# Editing a minibinder against a Thorarchaeota zinc-ribbon protein

The target was a zinc-ribbon domain-containing protein from a Thorarchaeota archaeon.

Target sequence: MLYLIAGTNRAVKLESDDVHRLESDTKKPVEEMDEEELVEAMERLGIRSISLTDEEKQLVLVVCPYCGHKNEQGITKCEKCGASV

Starting minibinder: GRERILYRAYLPDGNVYIWERDRIVRGDRVRVRYRQRRYDPNGDFIMLRFLEDEEQFMRIIRLNNAEPFETIREQ

Predicted starting complex, target first:
């Protein structure tokens, strides 16, 4: 199971089978892809995010690099200090 | 050429963060990419985050007391 935080800090949940399909298509581990390559491969293969449970949403919280506040996915500015995340 | 600098922090819950600054120079073009990876206590990869710029990257490195542990240079 892979959790991707990309673009505007949005979490994407992928099953292992879908990760394997992405790696086979691009011929490299997902860890070595850049964001554009990964998003394009997902679109090419028709791979979409699985819905996150409430517990999984806590796992993917975005930690503010300035103040350490744990923010919900999808934000662009920290809710506590206003710094870009 | 290409230069990859890797930083690592071990967390109290047993998770491991690995950060990478990946600088690629081809002719007169320079691209720098910043990534954060998270592994669970069993060593399984569980999260990839693309970071936007060096300022964000270095703040996160400092916040986590991460230490450089590997530098890979090509050409």
């Amino acid at each position: 199971m892979l959790y991707l935080i990309a673009g505007t800090n949005r979490a994407v949940k992928l099953e292992s089978d879908d990760v394997h399909r992405l790696e086979s298509d691009t011929k490299k581990p997902v860890e070595e892809m850049d964001e554009e390559e990964l998003v394009e491969a997902m679109e090419r293969l028709g791979i979409r995010s699985i819905s996150l449970t409430d517990e999984e949403k806590q796992l993917v919280l975005v930690v503010c690099p300035y103040c350490g506040h744990k923010n919900e996915q999808g934000i662009t500015k920290c809710e506590k200090c206003g710094a870009s995340v | 050429g290409r230069e990859r600098i890797l930083y690592r922090a071990y967390l109290p819950d047993g998770n491991v963060y690995i950060w990478e600054r990946d600088r690629i120079v081809r002719g007169d073009r320079v691209r720098v990419r910043y990534r954060q990876r998270r592994y669970d206590p069993n060593g399984d990869f569980i999260m990839l985050r693309f970071l936007e710029d060096e300022e964000q990257f270095m703040r996160i490195i400092r916040l986590n007391n991460a230490e450089p542990f590997e530098t890979i240079r090509e050409q």

Every structure and every change in binding described here was computed, not measured.

## Step 1: F45L/I46Y/I60L/L63W

F45L/I46Y/I60L/L63W, placed in the starting design, seemed favorable to predicted binding. In a binder loop, Leu45 inherited the phenylalanine's contacts with target Leu2 and Glu31. On the binder's fourth strand, Tyr46 kept the backbone hydrogen bond to target Tyr3. In the binder's helix, positions 60 and 63 both gave up their contact with target Pro65.

Elsewhere, binder Leu48 reached target Val30 and binder Glu52 reached target Gly7 and Thr8, while binder Arg31, Arg37 and Gln56 lost interactions. No single edit could be credited, and all four went forward in the new incumbent.

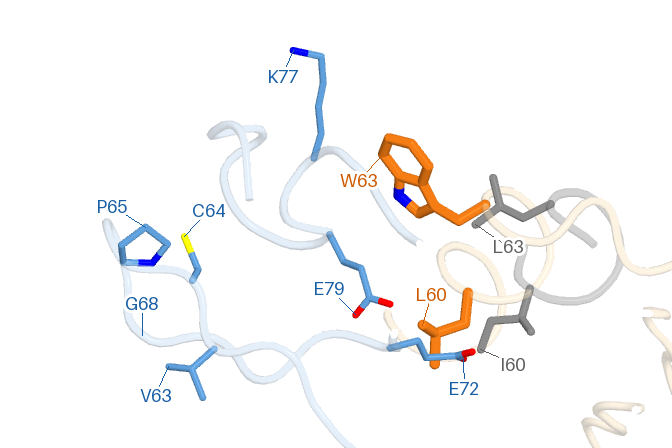
L63W and I60L near target Val63, Cys64 and Pro65, with old side chains in gray, new ones in orange and target residues in blue. Dashes in these pictures mark polar contacts in a single prediction; a bond that most other predictions lack is treated as absent in the text.

## Step 2: R49Y

Against the target, the R49Y form was predicted to perform far worse than the incumbent. Binder Arg49, on the fourth strand, had rested against target Ile5; with tyrosine there, the binder could not be placed reliably. Arginine offers a slender, flexible hydrocarbon stem, and a large rigid ring may have fitted this spot poorly. Losing the charge could also have mattered. Arg49 stayed.

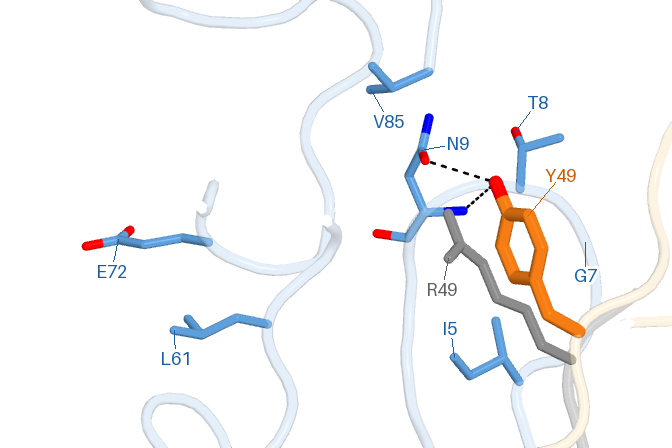
R49Y with target Ile5, Gly7, Thr8 and Asn9.

## Step 3: R35F/Y46V/M47I/F50L

The computed comparison of R35F/Y46V/M47I/F50L with the incumbent came out far worse. Binder Arg35, on the third strand, had hydrogen-bonded to the backbone of target Glu31 and Met33. On the fourth strand, binder Met47 had lain against target Tyr3, Ile5 and Val60, and binder Phe50 against target Ala6, Asp34, Glu35 and Leu38.

The edits removed a hydrogen-bond donor and reshaped much of that strand's surface. No dependable complex emerged to show which change hurt, and none was kept.

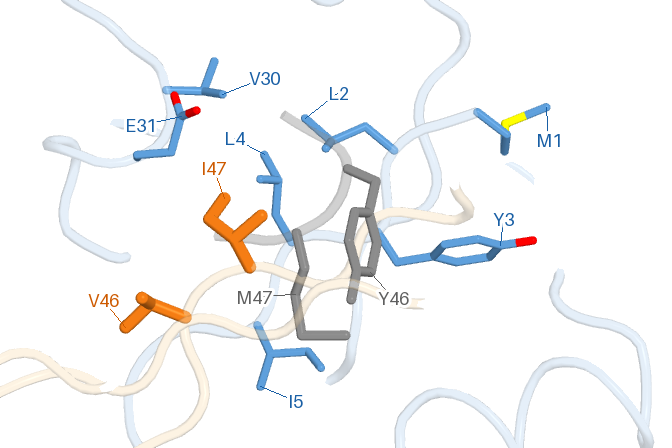
M47I and Y46V beside the target stretch from Met1 to Ile5.

## Step 4: Y17L/R33K/R38E/R49H

My guess from the prediction was that Y17L/R33K/R38E/R49H left binding about unchanged. Binder Lys33, still positive, preserved the third strand's salt bridge to target Asp34, and binder His49 still touched target Ile5. Binder position 17 had no lasting target contact in either form, while position 38 went from grazing target Leu59 and Val60 to grazing Lys70.

The binder shifted, gaining contact with target Cys67 and more with Tyr3, while its Met47 and Leu48 let go of target Val60 and Val30. These exchanges may have cancelled out. The incumbent stayed.

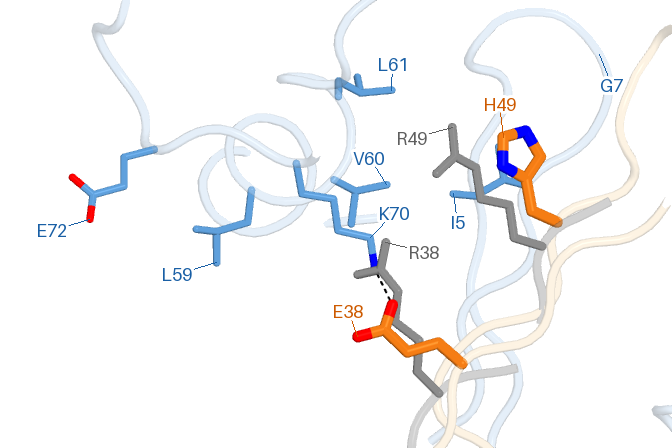
R49H and R38E with target Ile5, Leu59, Val60 and Lys70.

## Step 5: R35F/Y46I/L60I

One would expect the R35F/Y46I/L60I variant to bind far more weakly than the incumbent. It found no convincing position on the target and was dropped. The edits at binder positions 46 and 60 merely restored the starting isoleucines, which cast suspicion on R35F: a phenyl ring cannot donate hydrogen bonds to the backbone of target Glu31 and Met33. That edit was not tested alone, however.

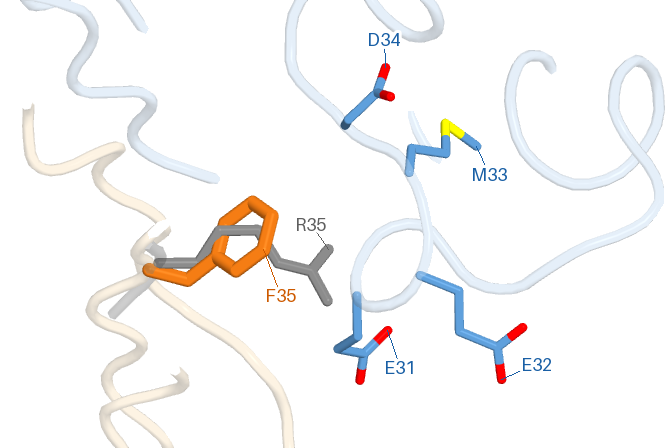
R35F, laid onto the incumbent's pose, near target Glu31, Glu32 and Met33.

## Step 6: Y46V/L48F/F50E

In the incumbent, Y46V/L48F/F50E appeared strongly unfavorable to modelled binding. All three binder positions had paired, backbone to backbone, with the target strand carrying Tyr3 and Ile5, and binder Leu48 had also nestled against target Leu4 and Val30. A ring at 48 may have crowded that patch, while glutamate at 50 would have faced acidic target Asp34 and Glu35. The variant's placement was too uncertain to confirm either idea, and it was set aside.

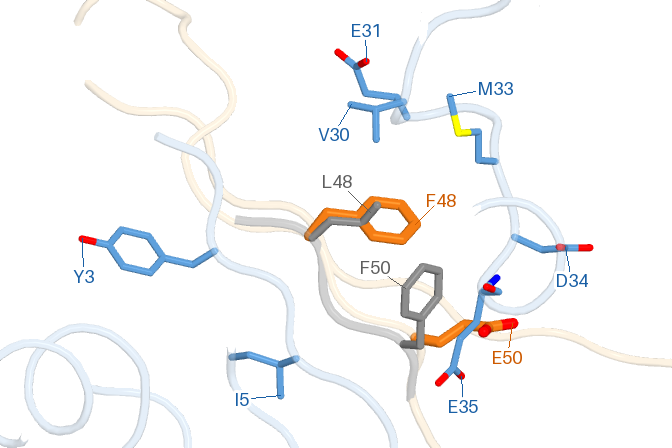
L48F and F50E, overlaid on the incumbent's pose, with target Ile5, Val30, Asp34 and Glu35.

## Step 7: M47F/F50H/L60K

The M47F/F50H/L60K form fared far worse against the target than the incumbent in the prediction. No trustworthy arrangement remained. Binder Met47 had fitted among target Tyr3, Ile5 and Val60, where a stiff ring might adapt less well, and histidine at 50 offered a smaller, more polar surface than phenylalanine. Binder Leu60 had no regular target contact to lose. The edits were discarded.

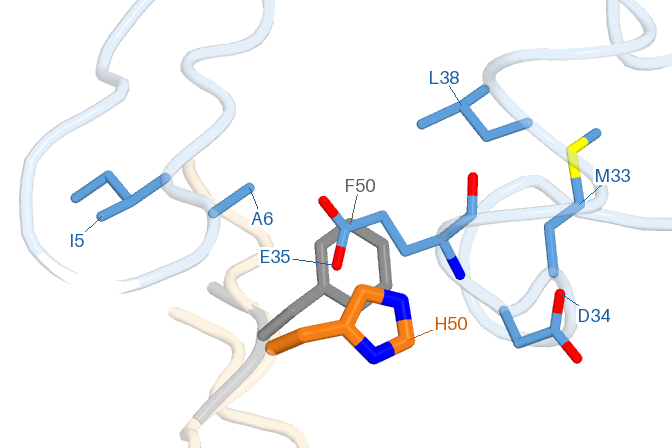
F50H, superimposed on the incumbent's pose, near target Ala6, Asp34, Glu35 and Leu38.

## Step 8: R37S/F50H/N64M

Set against the incumbent, R37S/F50H/N64M returned a far worse prediction. Binder Arg37 had leaned on target Glu31, probably beyond a serine's reach, while Asn64 in the binder's helix had no consistent target partner. The complex could not be modelled with confidence. Sharing F50H with the previous step made that edit a suspect, though not a proven cause, and the incumbent held.

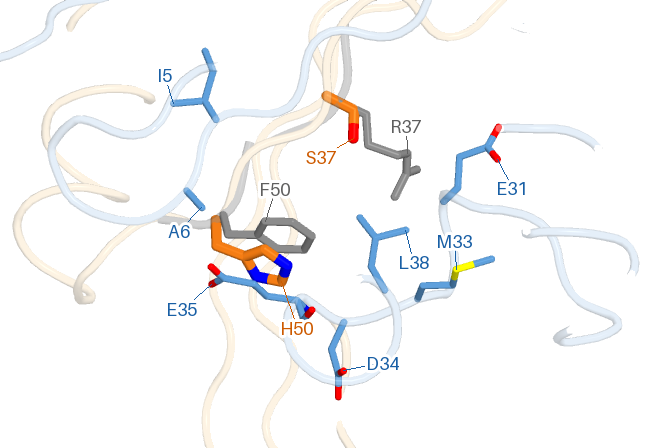
F50H and R37S, laid onto the incumbent's pose, with target Glu31, Asp34, Glu35 and Leu38.

## Step 9: R33Y/R35Y/Y46F

My reading of the model was that R33Y/R35Y/Y46F greatly weakened binding. Binder Arg33 had formed a salt bridge with target Asp34, and binder Arg35 had bonded to the target backbone nearby. Tyrosines removed both positive charges from a strand facing an acidic surface, a plausible reason why no clear binding mode survived. The role of Y46F, which removed only a hydroxyl, could not be separated. Nothing carried forward.

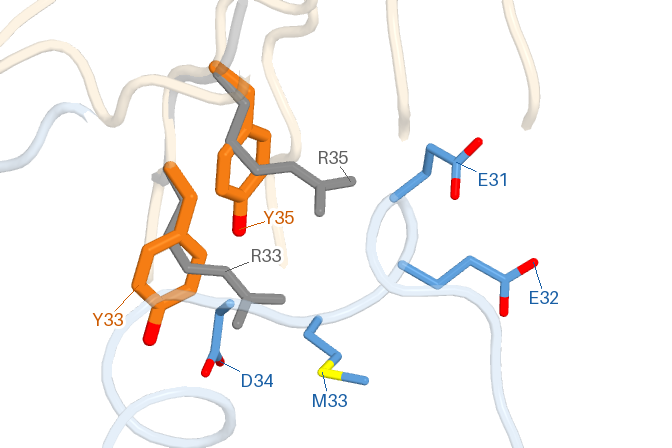
R35Y and R33Y, overlaid on the incumbent's pose, beside target Glu31 through Asp34.

## Step 10: R38N/R59Y/L60Y

Compared with the incumbent, the R38N/R59Y/L60Y variant was expected to bind much more weakly. Binder Arg38 had only brushed target Leu59 and Val60, and binder Arg59 and Leu60 had no firm hold on the target. The contacts therefore did not explain why this variant lacked a reliable fit. It was rejected.

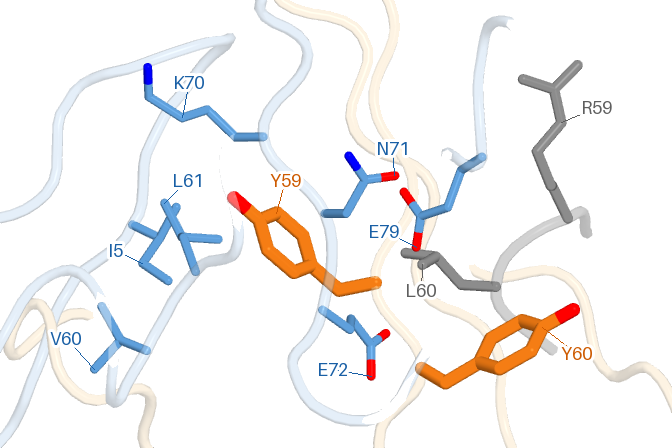
L60Y and R59Y, superimposed on the incumbent's pose, with target Ile5, Val60, Leu61 and Lys70.

## Step 11: R35K

R35K, placed alone in the incumbent, seemed favorable to predicted binding. Binder Lys35 hydrogen-bonded to the backbone of target Glu31 and Met33, just as arginine had. Nearby, binder Arg33 lost its close packing against target Asp34 but kept that salt bridge and added one to target Glu36.

Lysine retains the charge and the ability to donate hydrogen bonds with a smaller tip, which perhaps let its neighbor settle differently. This variant became the incumbent.

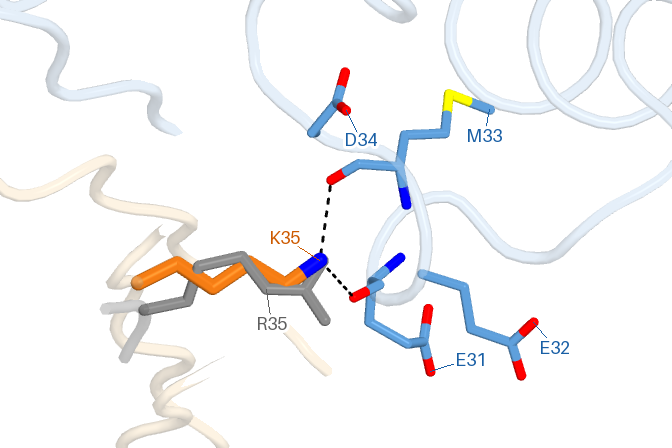
R35K with target Glu31, Glu32, Met33 and Asp34.

## Step 12: W19F/E52R/D53S

Against the target, the W19F/E52R/D53S form was computed to perform far better than the incumbent. In the binder loop after the fourth strand, Glu52 had simply touched target Gly7. Arg52 kept that contact and hydrogen-bonded to the backbone of target Gly7 and Val85, the chain's last residue. Binder positions 19 and 53 had no persistent target contact before or after.

Arginine's reach and donor groups suit exposed backbone oxygens, and shedding two negative charges may have helped beside an acidic target. E52R made the visible difference in contacts but was not isolated. All three edits entered the incumbent.

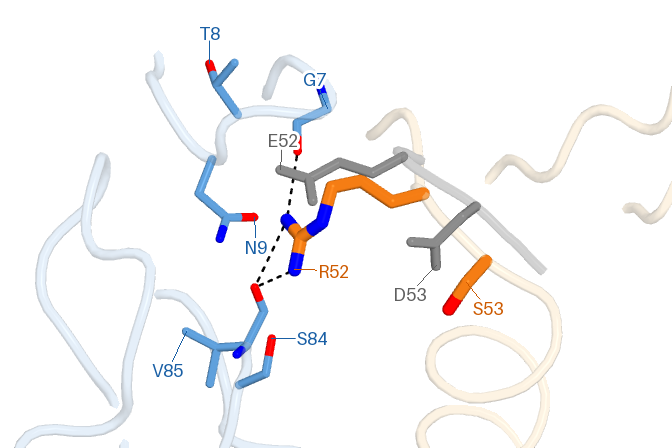
E52R and D53S near target Gly7, Thr8, Asn9 and Val85.

## Step 13: R31Q/L45Y/Y46L/F50Y

For R31Q/L45Y/Y46L/F50Y versus the incumbent, the computed verdict was far worse. Binder Arg31 had by now regained its salt bridge to target Asp34, and glutamine lost it. Binder Tyr45 only skimmed target Met1, where leucine had met Leu2 and Glu31. Binder Tyr50 kept most of the phenylalanine's contacts but lost target Ala6, and binder Met47 and Leu48 slipped off target Val60 and Val30.

The backbone bonds at binder positions 46 and 50 survived, suggesting that strand pairing needed side-chain support. The incumbent remained.

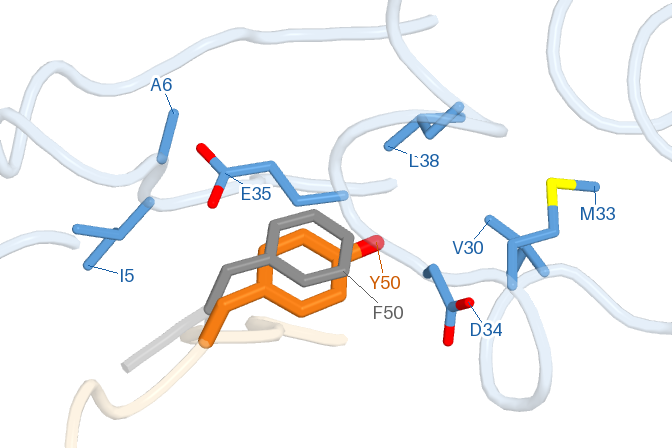
F50Y among target Ile5, Ala6, Asp34, Glu35 and Leu38.

## Step 14: R33E/R49F/F50N/R59V

My guess, given the prediction, was that R33E/R49F/F50N/R59V sharply weakened binding. R33E reversed a binder charge that had paired with target Asp34 and Glu36. R49F and F50N altered the side chains along target Ile5 and Ala6, and R59V shortened a helix residue that now lay against target Pro65 and Tyr66. Any of these might have contributed, and there was no credible complex to distinguish them. None was adopted.

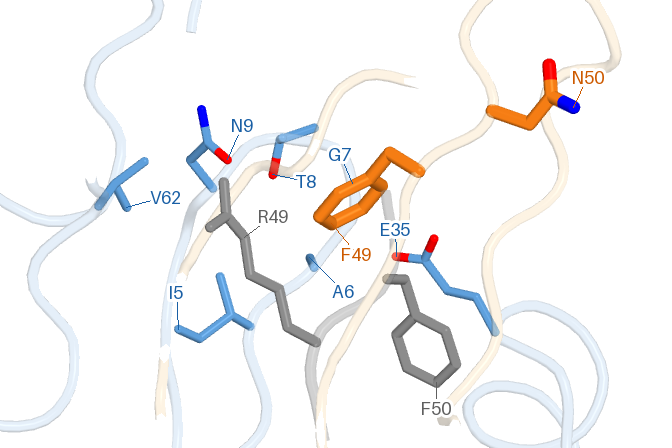
F50N and R49F, laid onto the incumbent's pose, with target Ile5, Ala6, Gly7 and Glu35.

## Step 15: R31K

One would expect the R31K variant to bind about as tightly as the incumbent. Binder Arg31, on the third strand, had formed a salt bridge with target Asp34, whereas lysine made no sustained contact. That bridge thus looked dispensable, possibly because binder Arg33 engaged the same aspartate. With no gain predicted, Arg31 stayed.

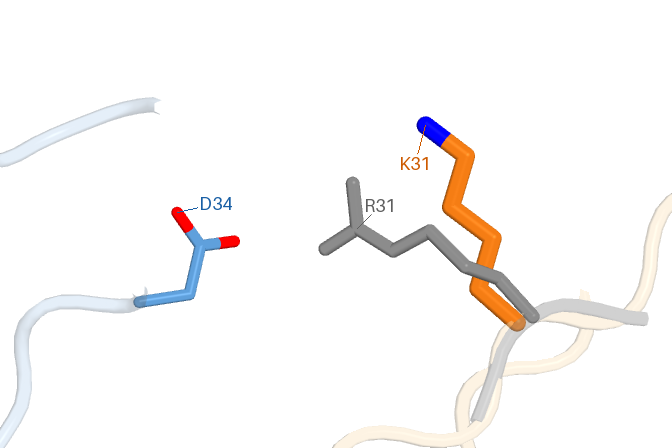
R31K beside target Asp34.

## Step 16: F50E

On its own, F50E appeared highly unfavorable to the incumbent's predicted binding. Binder Glu50 kept the backbone hydrogen bond to target Ile5 but lost the ring's contacts with target Ala6, Asp34, Glu35 and Leu38. A new contact between binder Arg33 and target Asp34 did not compensate.

This step isolated the side chain's importance. Charge repulsion may have added to the damage, but a need for phenylalanine's shape and nonpolar surface would also fit the poor results of variants carrying leucine, histidine, tyrosine or asparagine here. Phe50 was retained.

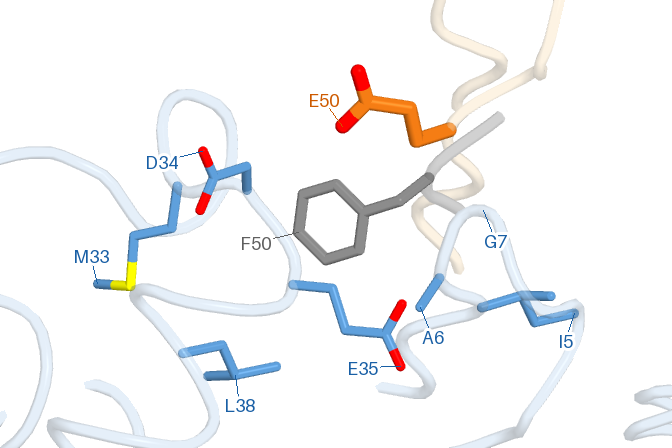
F50E with target Ile5, Ala6, Asp34, Glu35 and Leu38.

## Step 17: Y46F/L48I/R49F/Q56N

The Y46F/L48I/R49F/Q56N form was predicted to perform far worse against the target than the incumbent. Its position could not be established. R49F put a large ring where binder Arg49 had met target Ile5, echoing R49Y, and isoleucine's branching may have disturbed the fit of binder position 48 against target Leu4 and Val30. Binder Tyr46 had bonded through its backbone, and Gln56 had made only glancing contact. The cause stayed unresolved, and the edits were dropped.

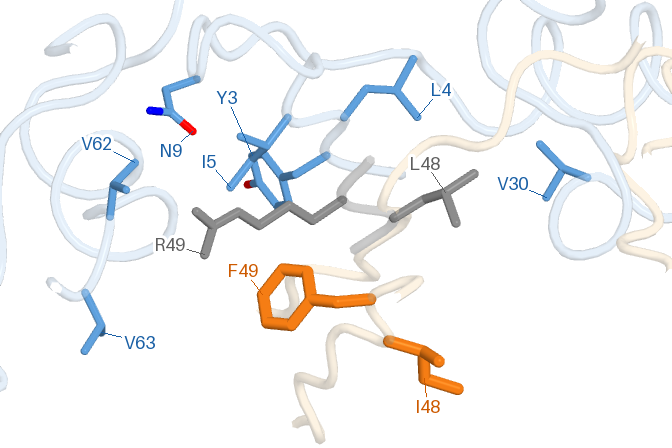
L48I and R49F, overlaid on the incumbent's pose, with target Tyr3, Leu4, Ile5 and Val30.

## The final design

The best design came from step 12 and was predicted to bind far better than the start. It carried W19F/R35K/F45L/I46Y/E52R/D53S/I60L/L63W, and its interface was modelled with confidence.

Final sequence: GRERILYRAYLPDGNVYIFERDRIVRGDRVRVRYKQRRYDPNGDLYMLRFLRSEEQFMRLIRWNNAEPFETIREQ

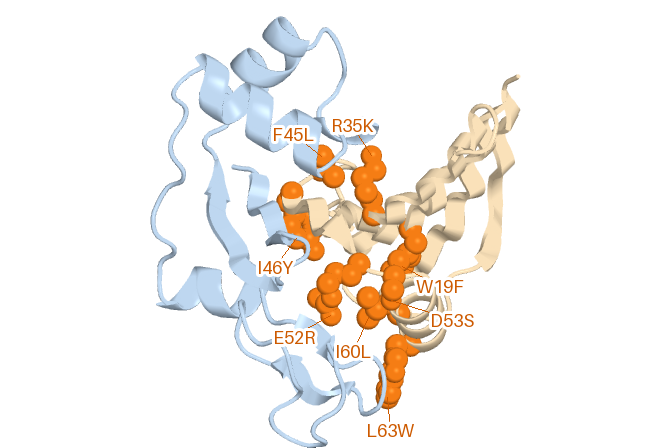
The whole final complex, with the target in pale blue, the binder in pale orange and side chains that differ from the start as orange spheres.

## What this target wants from a binder

The predictions favored a binder strand, positions 46 to 50, paired with the backbone of target Tyr3 and Ile5 and supported by well-fitted side chains. Single edits gave the clearest case for Phe50, whose nonpolar ring met target Ala6 and the surface around Leu38, and for Arg49 beside target Ile5, though histidine was tolerated at 49 in one combination. Binder Leu45, Met47 and Leu48 supplied nonaromatic hydrophobic packing, but were only tested in groups.

Facing the target's acidic stretch from Glu31 to Glu36, the predictions favored positive hydrogen-bond donors: arginine or lysine at binder position 33, and preferably lysine at 35. The salt bridge from position 31 looked optional. In the best model, binder Arg52 also reached the backbone of target Gly7 and Val85, while the binder's Glu55, Arg59 and Trp63 covered target Pro65 through Gly68.

The predictions argued against replacing binder Phe50 or putting tyrosine or phenylalanine at 49. On the weaker evidence of combined edits, they also discouraged removing the positive charge at 33 or 35 and putting rings at 45, 47 or 48.